# Side-chain swaps in a nanobody against a phenylalanine–tRNA ligase subunit

The target came from the phenylalanine–tRNA ligase beta subunit of Ralstonia nicotianae.

Target sequence: APPFSQIVVGHVVEVNKHPDADRLNVCKVDAGTGELLQIVCGAPNVSVGIKVPCALVGAELPPGDDGKPFKIKIGKLRGVESYGMLCSARELKLSEEHGGLLILPEDTPVGADIR

Starting nanobody, numbered sequentially: EVQLVESGGGLVQPGGSLTLSCAASGFTSSIAFMAWYRQAPGKKRELVAGIDDDGRTDYADSVKGRFTISRDNAKNSVYLQMNSLRAEDTAVYYCAANRFLNRDTEDSLYWGQGTLVTVSS

Folding the sequences together gives this model.
């Protein structure tokens, strides 16, 4: 089995400002699951139309400095539910570059495993 | 080993000011988000202020205009300038750090031990 799973290509179809947090946006994401996912995102480069790695509920991200994998659960960020996580290259341990989400090529198939 | 060490807490009169500091160590990559939380007796821990690595900030409504968060990325340090303190600001203040920009749930945060701020006449 792969070292982690349930991180797929997500297509951001809607971005709205979070009602209670200036740096957060509430997004609707097509991740190939059959319905749009509401995902709260704090990344500066989120915008409608981008394709990004989307960690589904149940996904495990690579361990951090504490050696523990991070499992994505349904969350509530400043009062708004989030059903996944949009990822940067740093969060996937692909790069140490600052910045926001890892932007995938426009023709990347929605819902495909990001490997 | 990841460590967050707070300092600057103490006793202050209403209307006074304090500056809290927190130094983070043991991180092998940059810290995406740093924040101050507080917990008053009998209350849930609440976000006071947060700041990302690009300097974008977020504040609880109860502290807007009185508290200012800042950070020094080169030192992995975060600061909270607290002005116009009130009795209701009395709490243990916790430094928190996150490798994730958009996952600030309790299970994604590294926590300090806390520093007590008491606002009393």
């Amino acid at each position: 089995a792969p070292p982690f799973s349930q991180i797929v290509v997500g297509h951001v179809v809607e971005v709205n400002k979070h009602p209670d947090a200036d740096r957060l946006n509430v997004c609707k994401v097509d991740a190939g699951t059959g319905e749009l996912l509401q995902i709260v995102c704090g990344a500066p480069n989120v915008s409608v139309g981008i394709k990004v790695p989307c960690a589904l509920v149940g996904a495990e991200l690579p361990p951090g400095d504490d050696g523990k994998p991070f499992k994505i659960k349904i969350g509530k960020l400043r009062g708004v539910e989030s059903y996944g996580m949009l990822c940067s290259a740093r969060e996937l341990k692909l790069s140490e570059e600052h910045g926001g989400l890892l932007i995938l090529p426009e023709d990347t198939p929605v819902g495909a495993d990001i490997r | 080993e990841v460590q967050l060490v707070e300092s600057g807490g103490g006793l202050v009169q209403p209307g006074g000011s304090l500056t809290l500091s927190c130094a983070a160590s043991g991180f092998t990559s940059s810290i995406a988000f740093m924040a101050w939380y507080r917990q008053a007796p009998g209350k849930k821990r609440e976000l006071v202020a947060g700041i990302d690595d690009d300097g974008r900030t977020d504040y609880a409504d109860s502290v807007k205009g009185r508290f200012t968060i800042s950070r020094d990325n080169a030192k992995n340090s975060v600061y909270l300038q607290m002005n116009s303190l009130r009795a209701e600001d009395t709490a243990v203040y916790y430094c928190a750090a996150n490798r994730f920009l958009n996952r600030d749930t309790e299970d994604s945060l590294y926590w300090g031990q806390g520093t007590l701020v008491t606002v009393s006449s």

All structures and changes in binding were computed, not measured.

## Round 1: S30P

The binder with S30P was a predicted hit comparable to the starting template. In CDR1, serine had hydrogen-bonded to target R90, which proline only grazed. That bond seemed dispensable, but the swap was not kept.

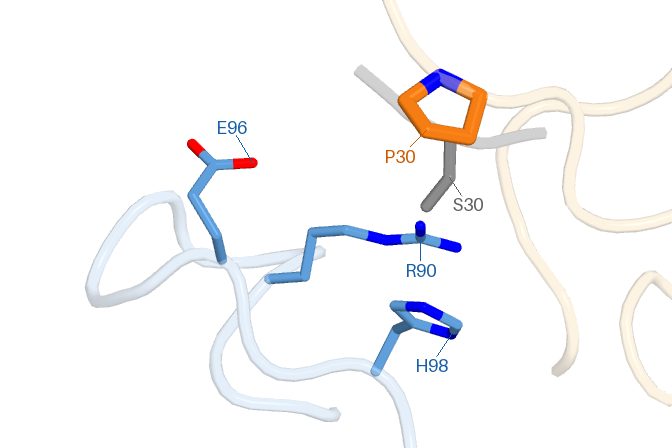
S30P near target R90, E96 and H98, with the old side chain gray, the new orange and target residues blue. These views use one predicted model apiece and draw its polar contacts as dashes; a bond that most other predictions lack is treated as absent in the text.

## Round 2: S30P, D54Y, R103Y

Predicted binding strength for this variant was higher than for the template. In CDR2, Y54 lay against target P44 and H98 and bonded to the G100 backbone, where aspartate had only brushed P44. In CDR3, Y103 retained arginine's contacts with target F70, M85 and K73, lost the G84 bond and added I72. P30 rested against target R90.

Aromatic rings plausibly suited these partly nonpolar surfaces, although no swap could take sole credit. All three entered the template.

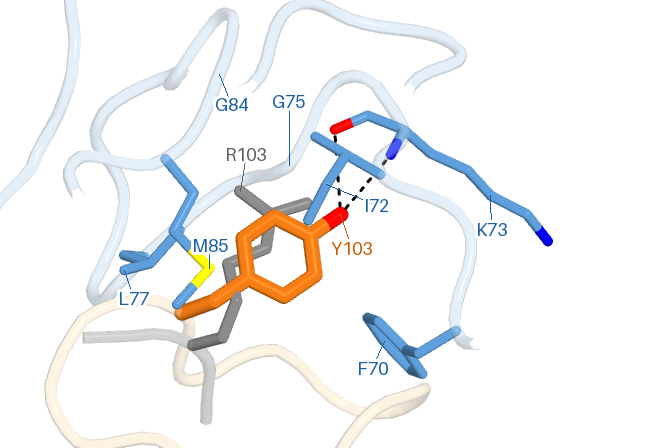
R103Y among target F70, I72, K73 and M85.

## Round 3: G26N, D58H, R99N

Introduced together, these swaps compromised the modelled affinity. H58 in CDR2 gave up aspartate's salt bridge to target R78. N99 in CDR3 traded contacts with target P62 and G64 for hydrogen bonds to D65, while binder position 26 stayed peripheral. Either loss could have mattered.

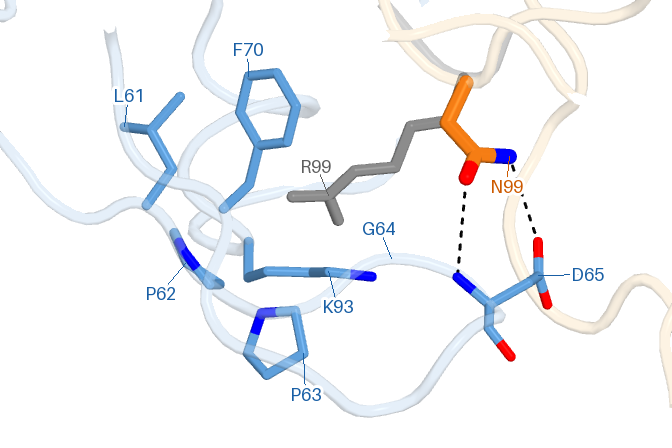
R99N near target P62, G64 and D65.

## Round 4: F27L, T28Q, R99L

The binder bearing these swaps underperformed the template in the prediction. L27 and Q28 in CDR1 both leaned on target D65, but threonine's side-chain hydrogen bond to it disappeared. L99, whose side chain cannot donate a hydrogen bond, lost arginine's hold on the target P62 backbone.

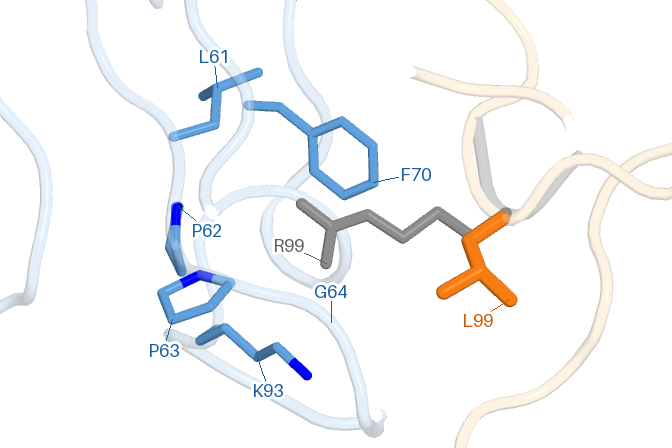
R99L near target P62 and G64.

## Round 5: P30N, D53W, Y110K

This combination was computed to be a comparable hit, and the template stayed. W53 in CDR2 lost the salt bridge to target R90 but remained against H98, while binder N30 hydrogen-bonded to both, perhaps compensating. Binder position 110 stayed at the fringe.

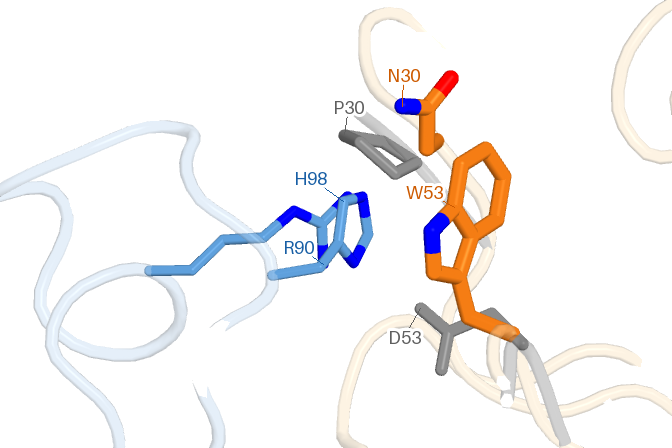
D53W and P30N beside target R90 and H98.

## Round 6: F33Y, F100L, D104P

Modelled binding seemed weaker than the template's. In CDR3, the smaller L100 no longer reached target L61 and M85, and P104 exchanged a salt bridge with target R23 for contact with L77. Y33 met target R23 as phenylalanine had. The bridge from binder D58 to target R78 also vanished, leaving several possible causes.

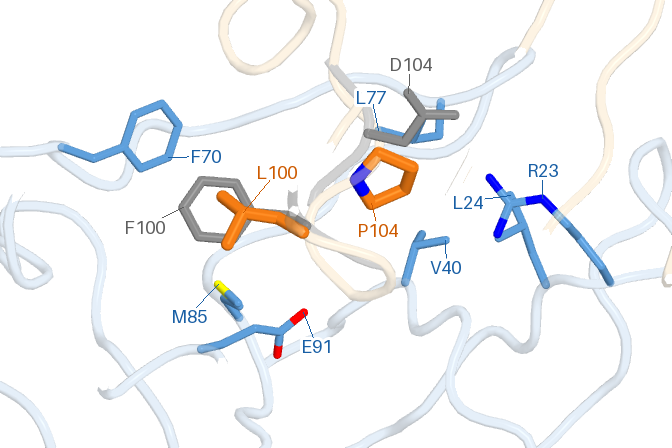
F100L and D104P with target R23, F70, L77 and M85.

## Round 7: S29D

On its own, S29D improved the predicted affinity and joined the template. In CDR1, serine's hydrogen bond to target K93 became a salt bridge, and backbone-mediated bonds formed with target D65. These gains apparently outweighed the repulsion between the two nearby aspartates.

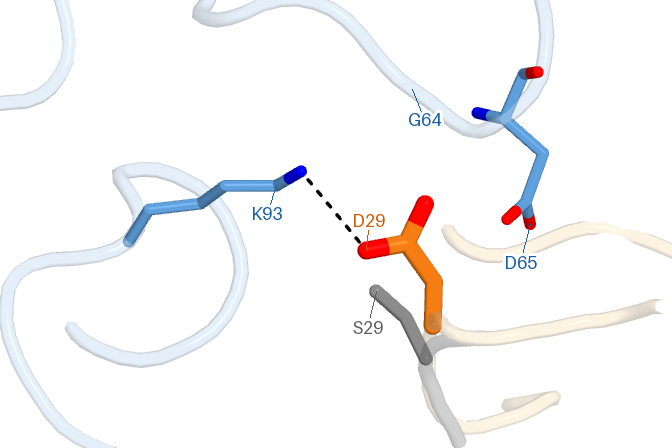
S29D near target G64, D65 and K93.

## Round 8: F27H, D107N, S108T

The binder carrying this set was predicted to underperform the template. D107 in CDR3 had formed a salt bridge with target K73, whereas neutral N107 found no lasting partner. H27 remained marginal and T108 still met target F70, making the lost charge the likeliest explanation.

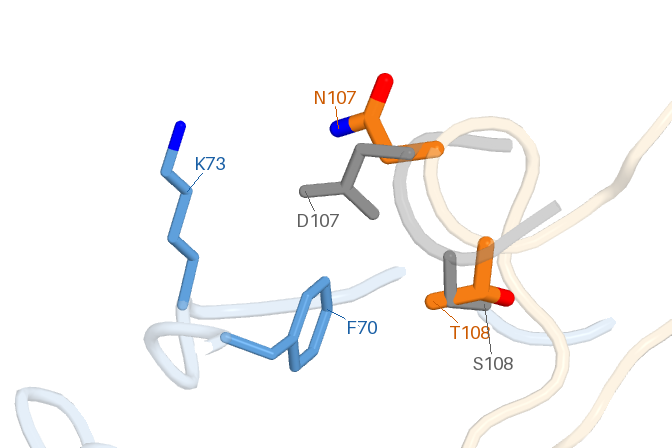
D107N and S108T beside target F70 and K73.

## Round 9: L109F

With L109F, the binder was a predicted hit on a par with the template, which went unchanged. Neither side chain at this CDR3 position engaged the target steadily, so the added bulk presumably had little to offer.

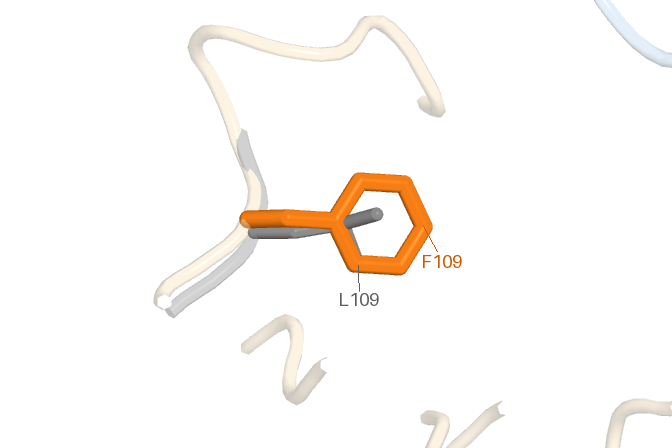
L109F, with no target residue close enough to draw.

## Round 10: D52T, R99L, F100Y

Computed binding strength fell below the template's. Y100 preserved phenylalanine's contacts, and position 52 in CDR2 still only skimmed target R23. L99 let go of target P62 and G64, and binder D53 parted from target H98. Those losses may have outweighed new CDR2 bonds to the target backbone.

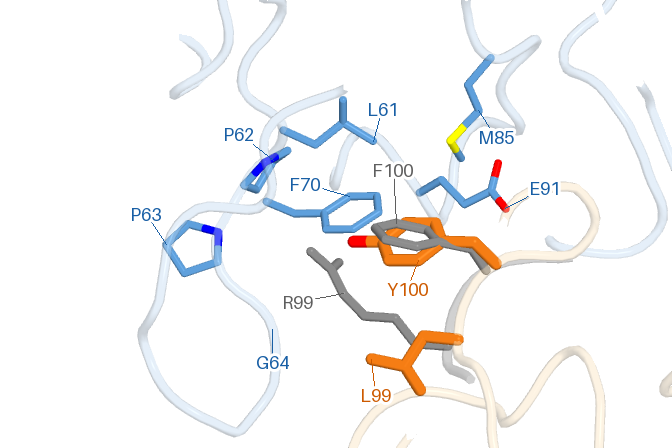
F100Y and R99L near target L61, P62, F70 and M85.

## Round 11: Y54G

Introduced alone, Y54G lowered the expected affinity. Glycine lost the ring's contacts with target P44 and H98 and the bond to the G100 backbone, while neighbouring binder D53 also released target H98. This isolated the value of Y54, although glycine's flexibility may have added to the cost.

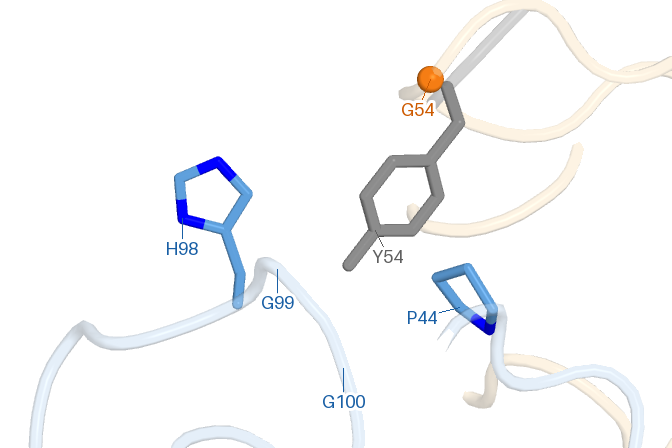
Y54G beside target P44, H98 and G100.

## Round 12: D53Y, R99L, N102T

The binder bearing these swaps fell far short of the template in the prediction. It could not be placed reliably on the target, so its contacts offered no explanation. In the template, D53 had paired with target R90, and R99 had bonded to target P62. N102 in CDR3 had hydrogen-bonded to target E91 and the backbones of G42, A43 and L86, a network that the shorter threonine might not sustain.

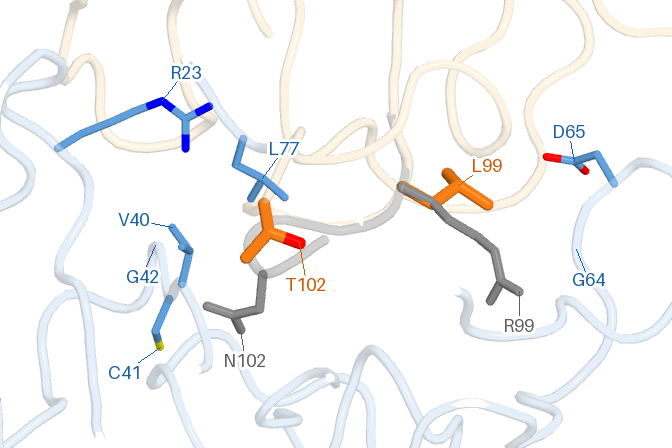
N102T and R99L, laid onto the earlier design's pose, near target C41, G42, G64 and D65.

## Round 13: F100I

The binder with F100I was a weaker predicted hit than the template. Isoleucine retained target F70, M85 and E91 but missed L61, as leucine had. Hydrophobicity alone seemed insufficient here without the reach of a ring.

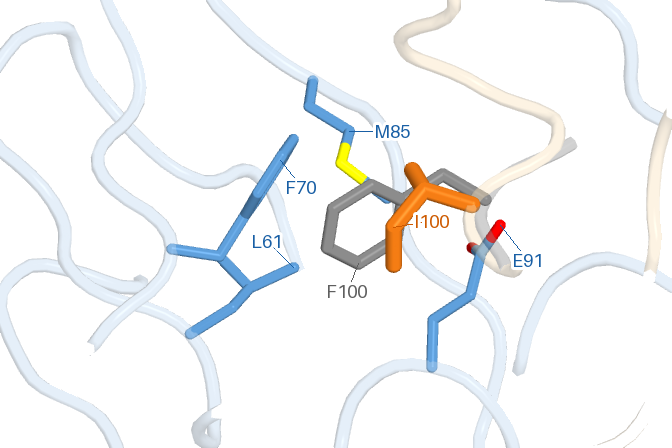
F100I among target L61, F70, M85 and E91.

## Round 14: R56K, N102Y, D107N

Binding for this variant was modelled as weaker than the template's. Bulky Y102 rested against target G42 without any of asparagine's hydrogen bonds. K56 in CDR2 left target G42 and P44 for R23, and N107 lost the bridge to target K73. Each swap removed polar interactions, so none could be singled out.

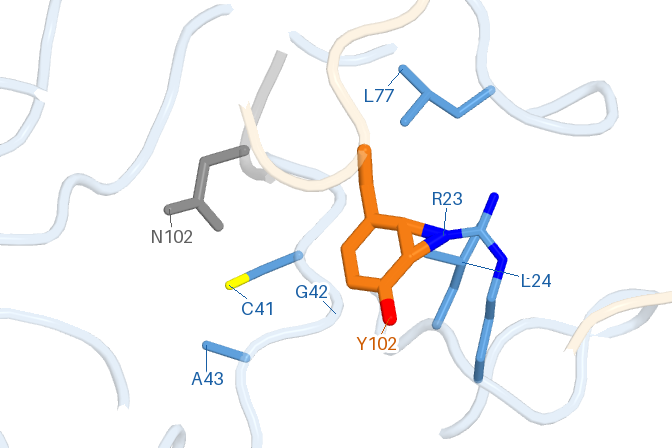
N102Y near target C41, G42 and A43, with the old binder laid onto the new pose.

## Round 15: N98T, L101V, D104V

Together, these CDR3 swaps raised the computed affinity and were carried into the template. V101 lost leucine's contact with target G42 but bonded through its backbone to target R23 as well as E91. V104 surrendered the salt bridge to target R23, and T98, like N98, had no steady partner.

Elsewhere, binder R99 gained a bond to the target E91 backbone, and binder N102 settled against target L86. The loop may have seated better, but the contacts did not clearly explain the gain.

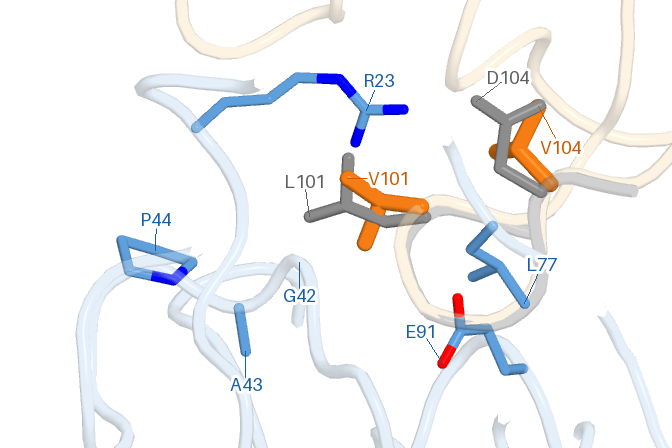
L101V and D104V near target R23, G42, L77 and E91.

## Round 16: D53P, Y54R, D58E

The binder bearing these CDR2 swaps was predicted to underperform the template badly. P53 lost target R90 and H98, and R54 kept target P44 but not H98. E58 still bridged to target R78 and added R23, so the damage more probably arose at binder positions 53 and 54, where proline might also have distorted the loop.

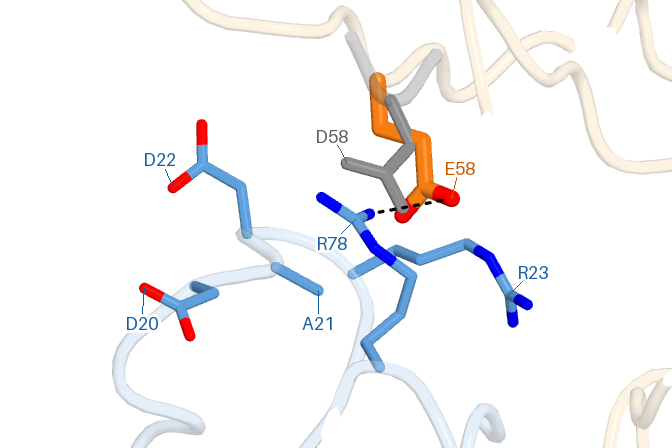
D58E near target A21, R23 and R78.

## Round 17: T28K, R99L, V104W

This variant was a far weaker predicted hit than the template. K28 lost threonine's side-chain bond to target D65, and L99 lost the bonds to the target P62 and E91 backbones. W104 reached target R23 and L24, but its bulk may have cost binder V101 its bond to target R23.

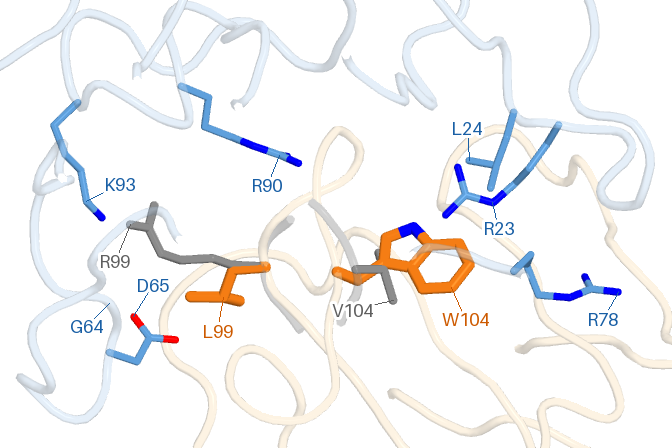
R99L and V104W with target R23, L24, G64 and D65.

## Round 18: R56H, Y59A, Y103S

Expected binding strength dropped far below the template's. Small S103 retained only target M85, abandoning F70, I72 and the K73 backbone. H56 lost arginine's bond to target G42, while binder position 59 remained marginal. Uncovering the nonpolar patch probably contributed.

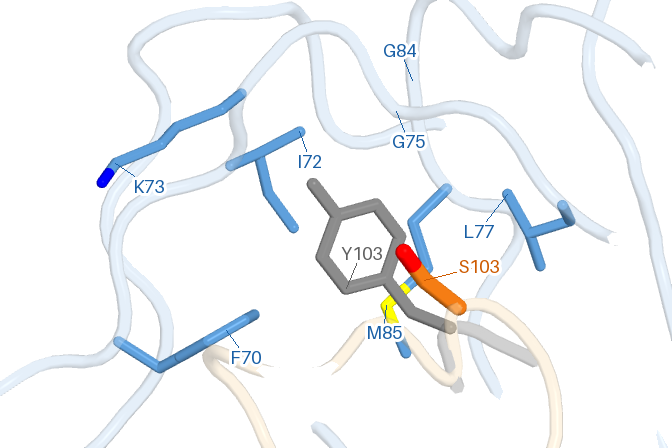
Y103S among target F70, I72, K73 and M85.

## The resulting design

The best design was the round 15 template, carrying S29D, S30P, D54Y, N98T, L101V, R103Y and D104V. It was predicted to bind far better than the starting nanobody, with moderate confidence in its modelled interface.

Final sequence: EVQLVESGGGLVQPGGSLTLSCAASGFTDPIAFMAWYRQAPGKKRELVAGIDDYGRTDYADSVKGRFTISRDNAKNSVYLQMNSLRAEDTAVYYCAATRFVNYVTEDSLYWGQGTLVTVSS

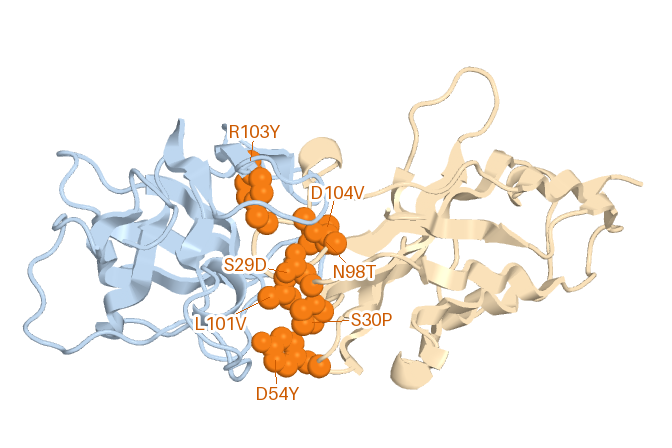
The final complex, with the target pale blue, the binder pale orange and side chains that differ from the start as orange spheres.

## What this target wants

The predictions favored aromatic rings at binder positions 54, against target P44 and H98, and 100, reaching target L61. They also favored an acid at binder position 29, opposite target K93. Single swaps supported each of these.

Combined swaps suggested keeping Y103 over target F70, I72 and M85, a compact amide at binder position 102, and binder R56 and R99 as donors to the target backbone. They also pointed to binder T28, D58 and D107 as partners for target D65, R78 and K73, respectively.

The changes to avoid were removing the interface rings, neutralizing D58 or D107, and replacing R99 or N102. Not every salt bridge appeared essential: binder D104 was lost in an improved design, and position 53 tolerated tryptophan in one combination, although sets placing tyrosine or proline there fared far worse.